# Designing a nanobody against a mycobacterial monooxygenase

An aspartate sits in a loop just past the end of a helix in the antibiotic biosynthesis monooxygenase of Mycobacterium paragordonae, its charged side chain next in sequence to a phenylalanine ring. This mixed polar and hydrophobic surface is the site for the nanobody followed here.

Target sequence: MAVIVILELQFKPESVAAGRELMGRTLEVTRAFDGNLQTDVWVDEDDEAHWLIYEVWESIEADEAYRRFRAGEGKVTELPPLLAEPPNKKRYSTADV

Starting nanobody: EVQLLESGGGLVQAGDSLRLSCAASGRTDDILKMGWFRQAPGKEREFVAAIIRTVSITYYADSVKGRFTISRDNAKNTVYLQMNSLKPEDTAIYYCAAGVKNGGSWRSSYGSADYWGQGTQVTVSS

Structure prediction before any mutation:
């Protein structure tokens, strides 16, 4: 059953260009990862440093496998120094409305 | 457009090894991952192995783990499937596949690959 993950990032104002470059490389891997069905980047119209990463995974198991990769071999150590605060991550399921 | 050209199939005996190659051409910068599916007579096409283009992350079907190894040469836009300890049940047409959109569900039947090669026959006699 597909799941949605939204990752909220707040870059430091001076780090937006570096963040854009890093996330381009990072999300290329995300999009290629088995079970990823969609990955989009949404940028706040009022704050270019405020991003939402919209991800769709084929299952909870696919999402968890990707997160294990990012907790280990795939850790993006360059990202935390660019952020003004820790990222927020939430997982959602679809509602039939 | 992406074109995929397989080579390396053939007739071998059980226990032998064989190496398949798949060369990609066209808009190869769009490729996110490449891999292999196979189809035995009277069966549905099934996932075999895949590799992400930019990092060395690989995936294997359970039936081939430990026997098959996928690898890539990005300078040649080519992926290889090294098939060791071949069994008669490995007999199939092997198709190269490429994904250019998102990752998809390649490990389920039929996968969501965007481009397919023409296939190369592998026959393993007992």
């Amino acid at each position: 059953m597909a799941v949605i993950v939204i990752l909220e990032l707040q870059f430091k104002p001076e780090s937006v260009a570096a963040g854009r470059e890093l996330m381009g490389r990072t999300l290329e891997v995300t999009r290629a990862f088995d079970g990823n069905l969609q990955t989009d980047v949404w940028v706040d119209e009022d704050d270019e440093a405020h991003w939402l990463i919209y991800e769709v995974w084929e299952s909870i198991e696919a999402d968890e496998a990707y997160r294990r990769f990012r907790a280990g071999e795939g850790k993006v150590t360059e990202l935390p120094p660019l952020l003004a605060e820790p990222p927020n991550k939430k997982r959602y399921s679809t509602a039939d409305v | 457009e992406v074109q995929l050209l397989e080579s390396g199939g053939g007739l071998v005996q059980a226990g032998d090894s064989l190496r398949l190659s798949c060369a990609a051409s066209g808009r190869t910068d769009d490729i996110l991952k490449m891999g292999w599916f196979r189809q035995a007579p009277g069966k549905e096409r099934e996932f075999v192995a895949a590799i992400i283009r930019t990092v060395s992350i690989t995936y294997y079907a359970d039936s081939v783990k430990g026997r098959f190894t996928i690898s890539r040469d990005n300078a040649k836009n080519t992926v290889y499937l090294q098939m060791n300890s071949l069994k008669p049940e490995d007999t199939a047409i092997y198709y190269c596949a490429a994904g250019v959109k998102n990752g998809g569900s390649w490990r389920s039947s039929y996968g969501s690959a965007d481009y397919w090669g023409q296939g190369t026959q592998v026959t393993v006699s007992s």

All structures and binding outcomes below are computer predictions, with nothing measured in the lab. Residues are numbered sequentially along each chain, not by an antibody scheme.

In the starting model, all three binding loops take part. Leu32 in CDR1 rests on the target's helix, while Ile52, Val55 and Ile57 in CDR2 cover a hydrophobic patch made of target Val29, Ala32, Phe33 and Phe69. CDR3 forms backbone hydrogen bonds with the target, and binder Tyr59 and Arg107 meet the loop aspartate, Asp34. Each variant is made from the best design so far, called the baseline, and compared with it.

1. Gly99Gln with Tyr110Arg, both in CDR3, leaves predicted affinity about the same. Gly99 has no stable contact, whereas the glutamine hydrogen-bonds to the backbone of target Arg31. Neither residue at binder position 110 holds a contact. The pose shifts: binder Lys101 gains a salt bridge to target Glu28, but Arg107 loses its bridge to target Asp34 and Ser105 its hydrogen bond to target Glu58. The starting design remains the baseline.

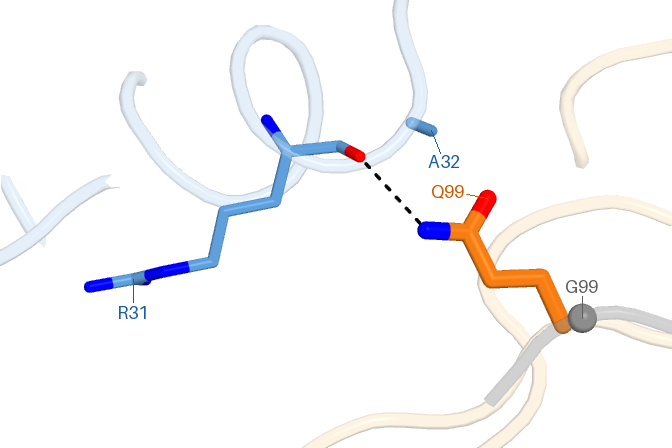
Gly99Gln beside target Arg31 and Ala32, with the old side chain in gray, the new one in orange and target residues in blue. The close-ups each come from a single predicted structure, whose polar contacts are dashed; only those that persist from model to model count as bonds in the text.

2. Gly99Gln alone is expected to enhance affinity. The glutamine again reaches the backbone of target Arg31, a bond that glycine has no side chain to make, and the pose shifts with much the same exchange of contacts. The comparison suggests that Tyr110Arg cancels the benefit in variant 1, though the contacts do not show how. Gly99Gln is carried forward.

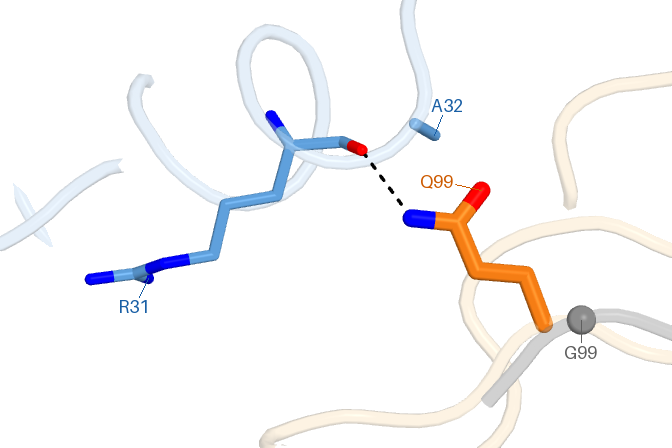
Gly99Gln with target Arg31 and Ala32.

3. With Thr54Gln and Ile57Tyr in CDR2, predicted affinity is higher. Thr54 only grazes the target's helix, but the longer glutamine lies against target Arg25 and Val29 and hydrogen-bonds to Glu28 and the Arg25 backbone. Tyr57 keeps the isoleucine's contacts with target Phe33 and Phe69 and extends to Glu73. Extra reach plausibly helps at both positions, although neither substitution is tested alone. Binder Tyr59 loses its bond to the backbone of target Asp34, and both substitutions join the baseline.

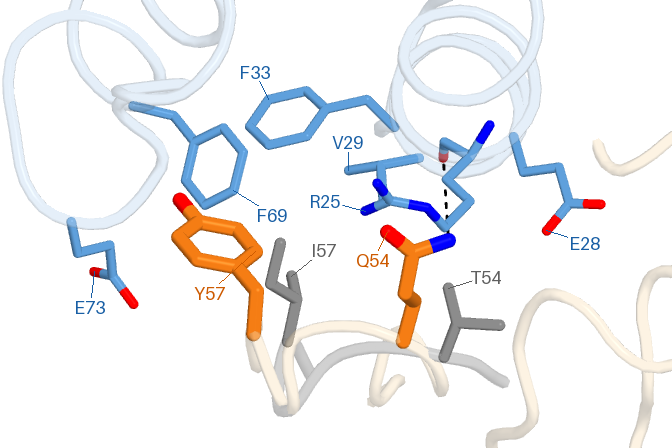
Thr54Gln and Ile57Tyr among target Arg25, Glu28, Val29, Phe33, Phe69 and Glu73.

4. Tyr59Asp in CDR2, with Ser108Thr and Ser109Gln in CDR3, is predicted to be very harmful. In the baseline, Tyr59 leans on target Asp34, Ser108 hydrogen-bonds to it, and Ser109 brushes target Glu58. The variant cannot be placed reliably, so its contacts are unknown. Repulsion between the new aspartate and target Asp34 is a reasonable guess, but the other substitutions may share the blame.

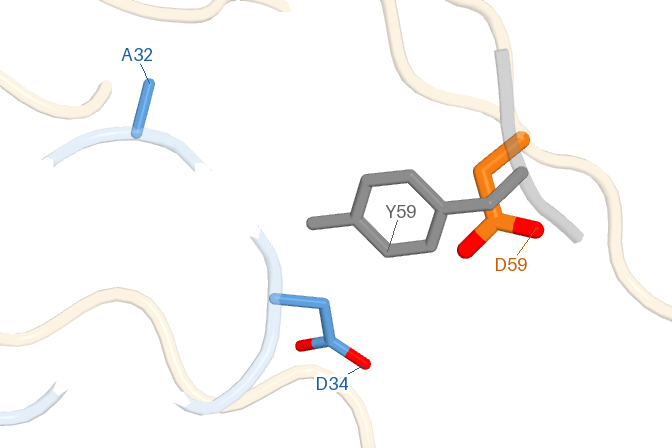
Tyr59Asp near target Ala32 and Asp34.

5. Ser108Gln by itself is expected to reduce affinity sharply. The serine's hydrogen bond to target Asp34 disappears, and the glutamine makes only glancing contact with that residue. Glutamine can donate hydrogen bonds too, so the likely problem is geometry: in this baseline, a short hydroxyl seems to fit where a longer amide does not.

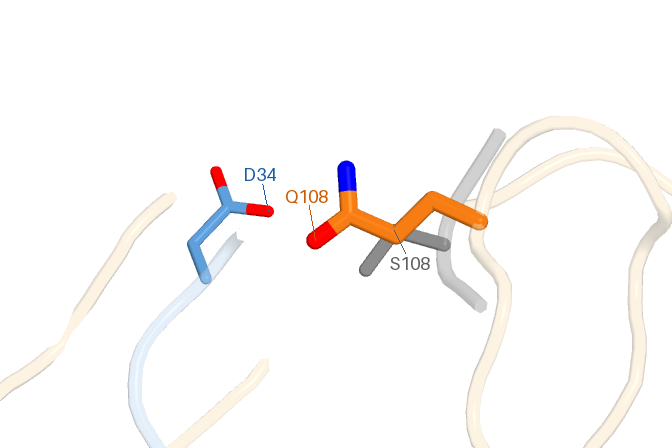
Ser108Gln beside target Asp34.

6. Leu32Gln in CDR1, with Ile52Val and Tyr59Arg in CDR2, gives much lower predicted affinity. Beforehand, Leu32 touches target Glu28, Ile52 sits on target Ala32 and Phe33, and Tyr59 meets target Asp34. Afterwards there is no dependable model of the complex. Arginine might seem a natural partner for the aspartate, but any such attraction fails to rescue a variant that also gives up hydrophobic bulk.

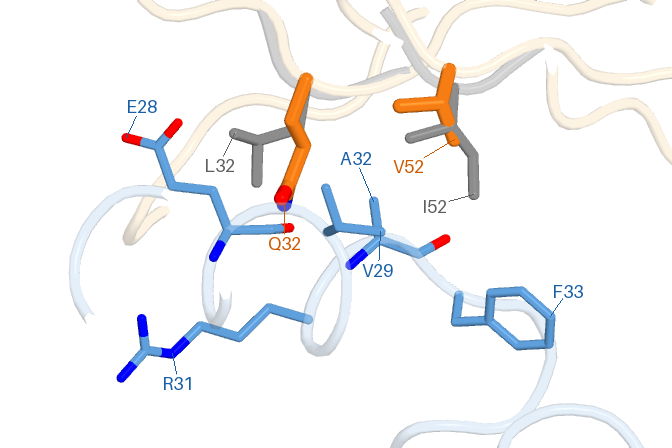
Ile52Val and Leu32Gln, laid onto the baseline pose, with target Glu28, Val29, Arg31, Ala32 and Phe33.

7. Val55Ile in CDR2 is predicted to be harmless, with no clear gain. Valine contacts target Val29, and isoleucine, one carbon larger, reaches target Phe69 as well. The hydrophobic patch appears to have room for it, but an added contact need not improve a design. The baseline keeps valine.

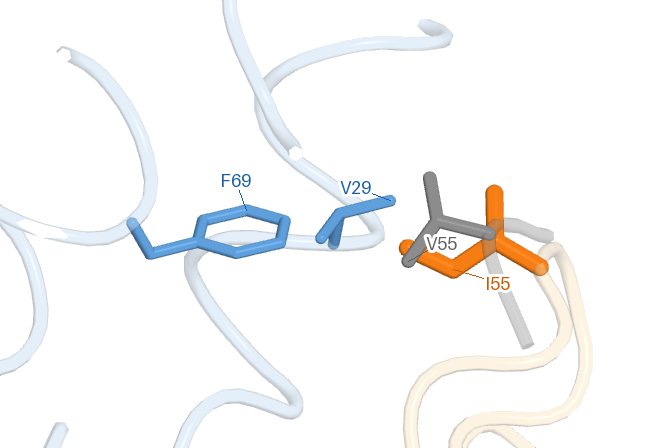
Val55Ile with target Val29 and Phe69.

8. Pairing Ile52Val with Tyr57Ser is expected to reduce affinity greatly. Both original side chains touch target Phe33, with Ile52 also on target Ala32 and Tyr57 on target Phe69 and Glu73. No trustworthy pose emerges for the variant. Shrinking both residues probably leaves the hydrophobic patch poorly covered, though their separate costs are unknown.

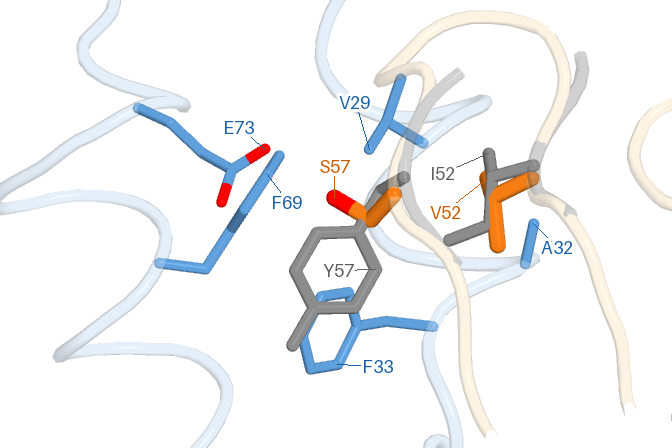
Tyr57Ser and Ile52Val, laid onto the baseline pose, with target Val29, Ala32, Phe33, Phe69 and Glu73.

9. Asp30Ser in CDR1 makes no real difference to predicted affinity. Neither side chain has a lasting contact with the target, which probably explains why removing the charge matters so little. The substitution is not kept.

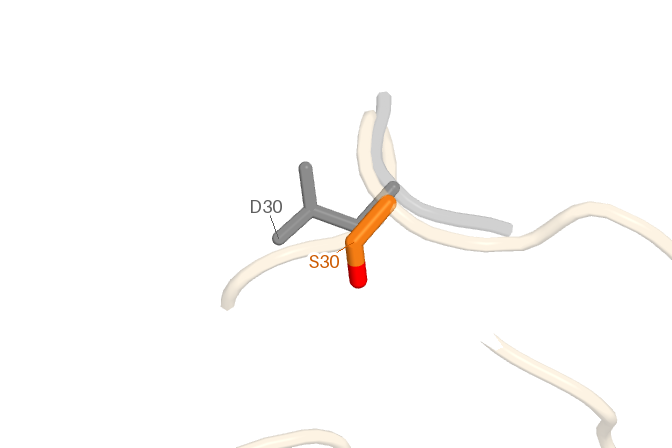
Asp30Ser, with no target residue near enough to draw.

10. Leu32Arg in CDR1 and Arg107Tyr in CDR3 are together predicted to be strongly harmful. In the baseline, Leu32 lies against target Glu28 and Arg107 against target Leu37. An arginine near that glutamate could in principle form a salt bridge, but the variant yields no reliable pose in which to look for one. Either substitution, or both, could be responsible.

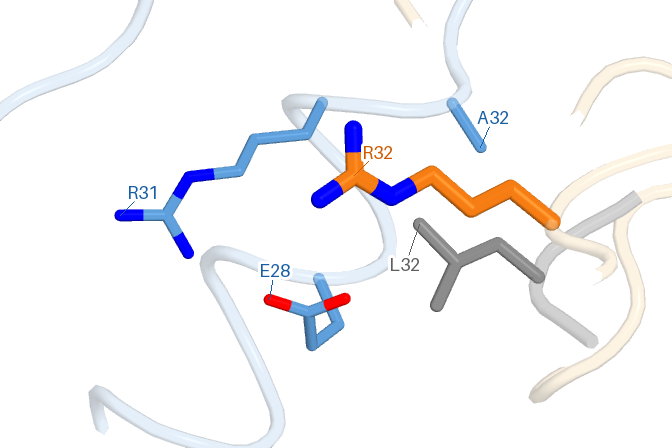
Leu32Arg near target Glu28, Arg31 and Ala32.

11. After Ile52Tyr, Tyr57Glu and Ser108Val, predicted affinity is far lower. The new arrangement is too uncertain to read, but the old contacts suggest several problems. Tyrosine may be too large for the place Ile52 occupies on target Ala32 and Phe33. Glutamate brings a negative charge toward the target's phenylalanines and Glu73, and valine lacks the hydroxyl that Ser108 offers target Asp34.

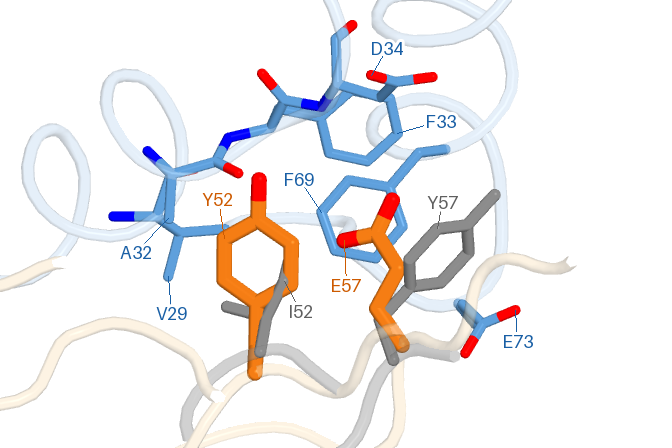
Ile52Tyr and Tyr57Glu, laid onto the baseline pose, with target Val29, Ala32, Phe33, Asp34, Phe69 and Glu73.

12. Asp29Ser in CDR1 is predicted to be neutral. Like its neighbor at binder position 30, this residue forms no persistent contact before or after the substitution, so its charge seems to matter little at the interface. The baseline is still variant 3.

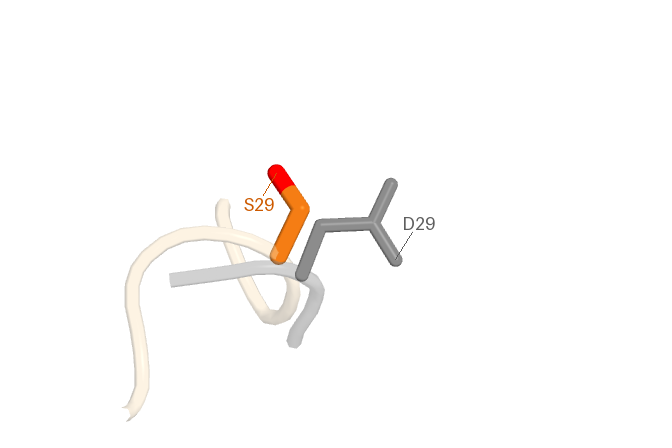
Asp29Ser, with no target residue close enough to appear.

13. Val55Ile in CDR2, combined with Arg107Leu and Tyr110Arg in CDR3, is expected to enhance affinity. Ile55 again adds target Phe69 to its contact with Val29. Where Arg107 rests on target Leu37, Leu107 lies against target Asp34 and hydrogen-bonds to it through its own backbone. Binder position 110 still has no stable contact. Elsewhere, binder Tyr59 gains a hydrogen bond to target Asp34 and Leu32 regains target Arg31 and Ala32, while Ser108 loses its bond to Asp34 and Lys101 its salt bridge to target Glu28. Since Val55Ile is neutral alone and Tyr110Arg is no help in variant 1, Arg107Leu is a plausible contributor, but it is not isolated. All three substitutions enter the baseline.

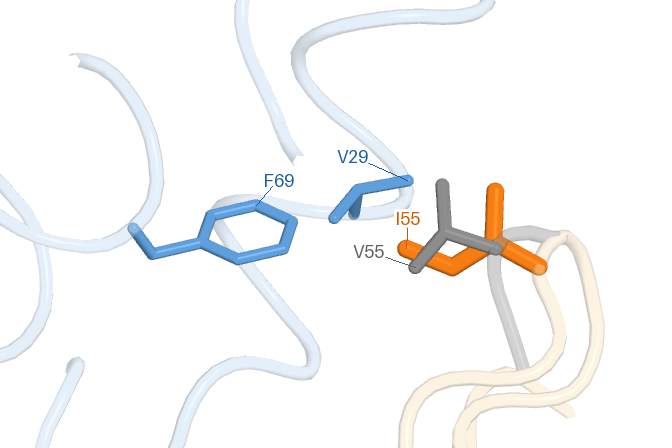
Val55Ile beside target Val29 and Phe69.

14. Tyr59Phe in CDR2 with Ser105Met in CDR3 is predicted to be very harmful. Both original residues hydrogen-bond to target Asp34 in the new baseline, and both replacements lack a hydroxyl. The variant has no convincing pose. A carboxylate enclosed by an interface needs donors to replace the water it loses, so removing them is a likely cause.

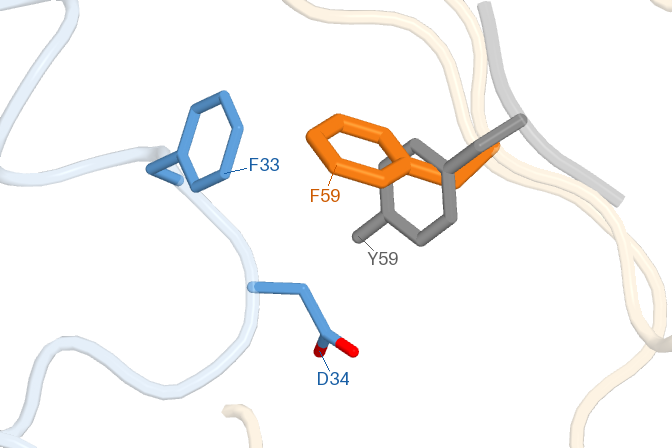
Tyr59Phe with target Phe33 and Asp34.

15. Tyr57Asn, Gln99Leu and Leu107Tyr together lower predicted affinity by a wide margin. With no reliable structure for the variant, only the baseline offers clues. Asparagine removes the ring that lies on target Phe33, Phe69 and Glu73, and leucine cannot reproduce the glutamine's bond to the backbone of target Arg31. Tyrosine at binder position 107 may crowd target Asp34, but as in variant 10 its own effect is hidden.

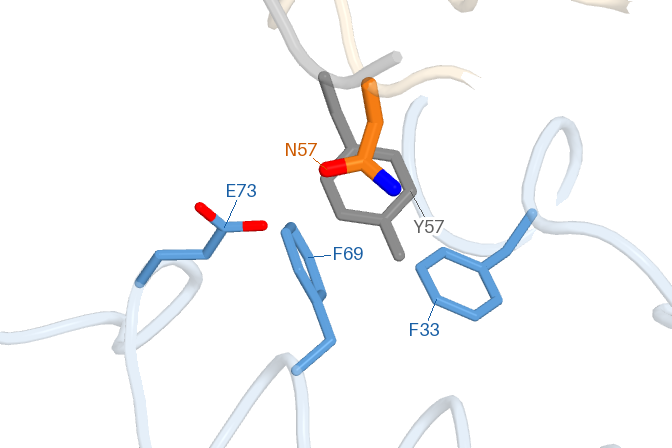
Tyr57Asn near target Phe33, Phe69 and Glu73.

16. Ile55Tyr alone is expected to reduce affinity severely. The tyrosine keeps target Val29 but loses Phe69, instead touching target Arg25 and making a backbone hydrogen bond to Glu28. The pose shifts, bringing new contacts that include a salt bridge from binder Lys33 to target Asp34. However, binder Ile52 comes off target Phe33, Leu32 off target Arg31, and Gln54 off target Val29. The ring seems too large for a spot that accepts valine or isoleucine, and the new contacts apparently cannot repay the lost packing.

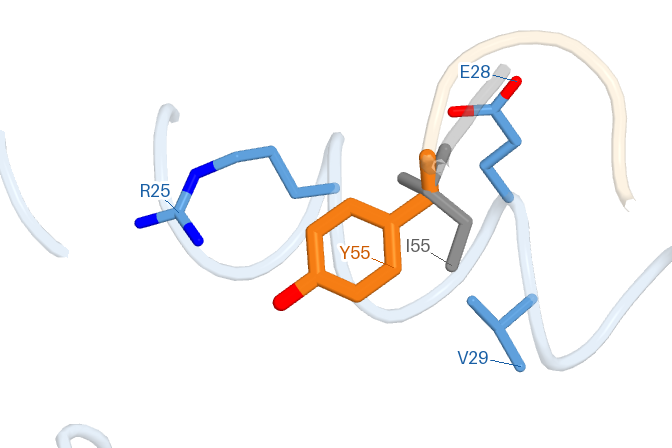
Ile55Tyr, with the old binder laid onto the new pose, beside target Arg25, Glu28 and Val29.

17. With Ile52Pro in CDR2 and Gly104His and Ser105Glu in CDR3, predicted affinity is much lower. In the baseline, Gly104 pairs its backbone with that of target Gly35 and Asn36, a close approach that histidine could obstruct. Glutamate replaces a donor to target Asp34 with a like charge, and proline could distort the backbone where Ile52 meets target Ala32 and Phe33. These remain inferences, since the variant cannot be positioned with confidence.

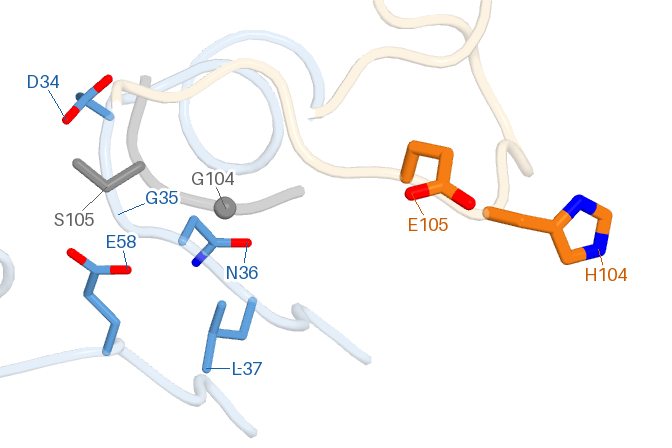
Gly104His and Ser105Glu, laid onto the baseline pose, with target Asp34, Gly35, Asn36, Leu37 and Glu58.

18. The CDR3 substitutions Gln99Ser, Gly103Asn and Ser105Asn are predicted to be highly harmful as a set. No credible pose results. Serine is probably too short to reach the backbone of target Arg31 as Gln99 does. Gly103 only skims target Asn36 and Leu37 but may give the loop needed flexibility, and asparagine may not match the geometry of the Ser105 bond to target Asp34.

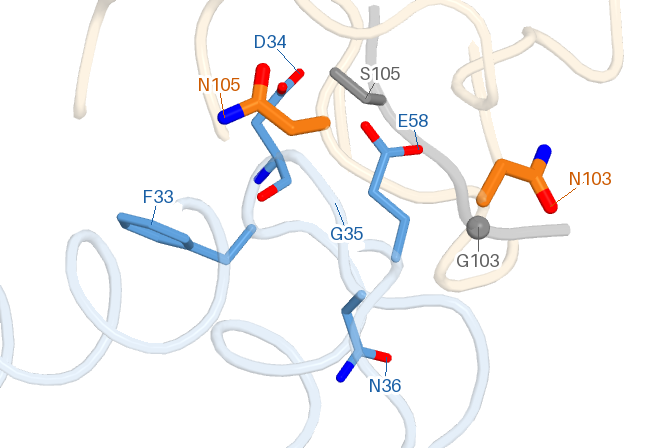
Ser105Asn and Gly103Asn, laid onto the baseline pose, with target Phe33, Asp34, Gly35, Asn36 and Glu58.

19. Lys101Arg with Ser108Gln, both in CDR3, leaves predicted affinity essentially unchanged. Binder position 101 has no stable contact either way, and position 108 gives up only a faint touch on target Glu58. Ser108Gln is very costly in variant 5, where the serine bonds to target Asp34. Here that bond is already gone, which suggests that the cost depends on the job the residue currently does. The pair is not kept.

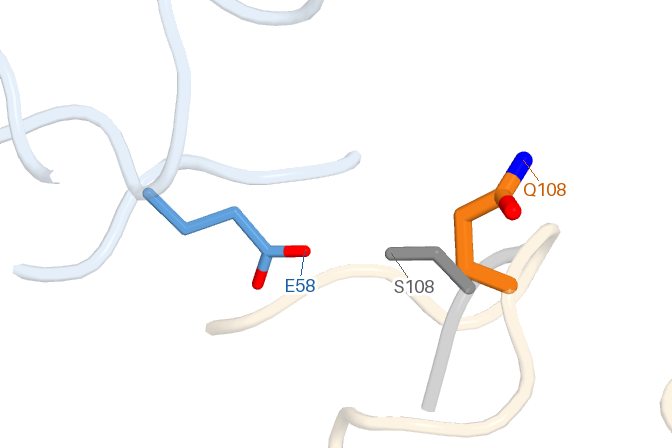
Ser108Gln near target Glu58.

The best design overall is variant 13, which differs from the start by Thr54Gln, Val55Ile, Ile57Tyr, Gly99Gln, Arg107Leu and Tyr110Arg. Its predicted affinity is far higher than the starting nanobody's, and confidence in its modelled interface is moderate.

Final nanobody: EVQLLESGGGLVQAGDSLRLSCAASGRTDDILKMGWFRQAPGKEREFVAAIIRQISYTYYADSVKGRFTISRDNAKNTVYLQMNSLKPEDTAIYYCAAQVKNGGSWLSSRGSADYWGQGTQVTVSS

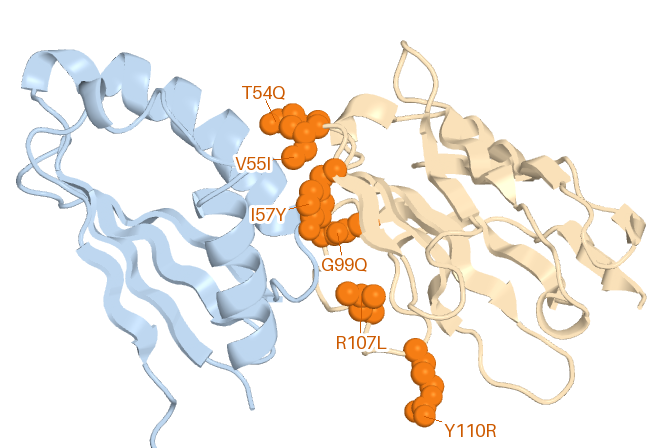
The whole final complex, with the target in pale blue, the binder in pale orange and side chains that differ from the start as orange spheres.

The predictions favor a binder that surrounds target Asp34 with hydrogen-bond donors: hydroxyls on binder Tyr59 and Ser105, and the backbone of Trp106 and Leu107. The best design has no salt bridge to that aspartate. Nearby, it keeps glycine at binder position 104, paired with the backbone of the target's loop.

Along the target's helix, the predictions favor polar side chains long enough to reach its backbone. Binder Gln99 has the clearest support, while Gln54 helps as part of a pair. Hydrophobic cover comes from binder Leu32 and Ile52, valine or isoleucine at 55, and tyrosine at 57 against target Phe33 and Phe69. The binder's aspartates at 29 and 30 can each become serine with little predicted effect.

The predictions disfavor a bulky ring at binder position 55, and a longer side chain in place of a serine that is bonded to target Asp34. Judging from combined substitutions only, they also argue against placing negative charge beside that aspartate, removing its hydroxyl partners, or making the residues over the hydrophobic patch smaller or more polar.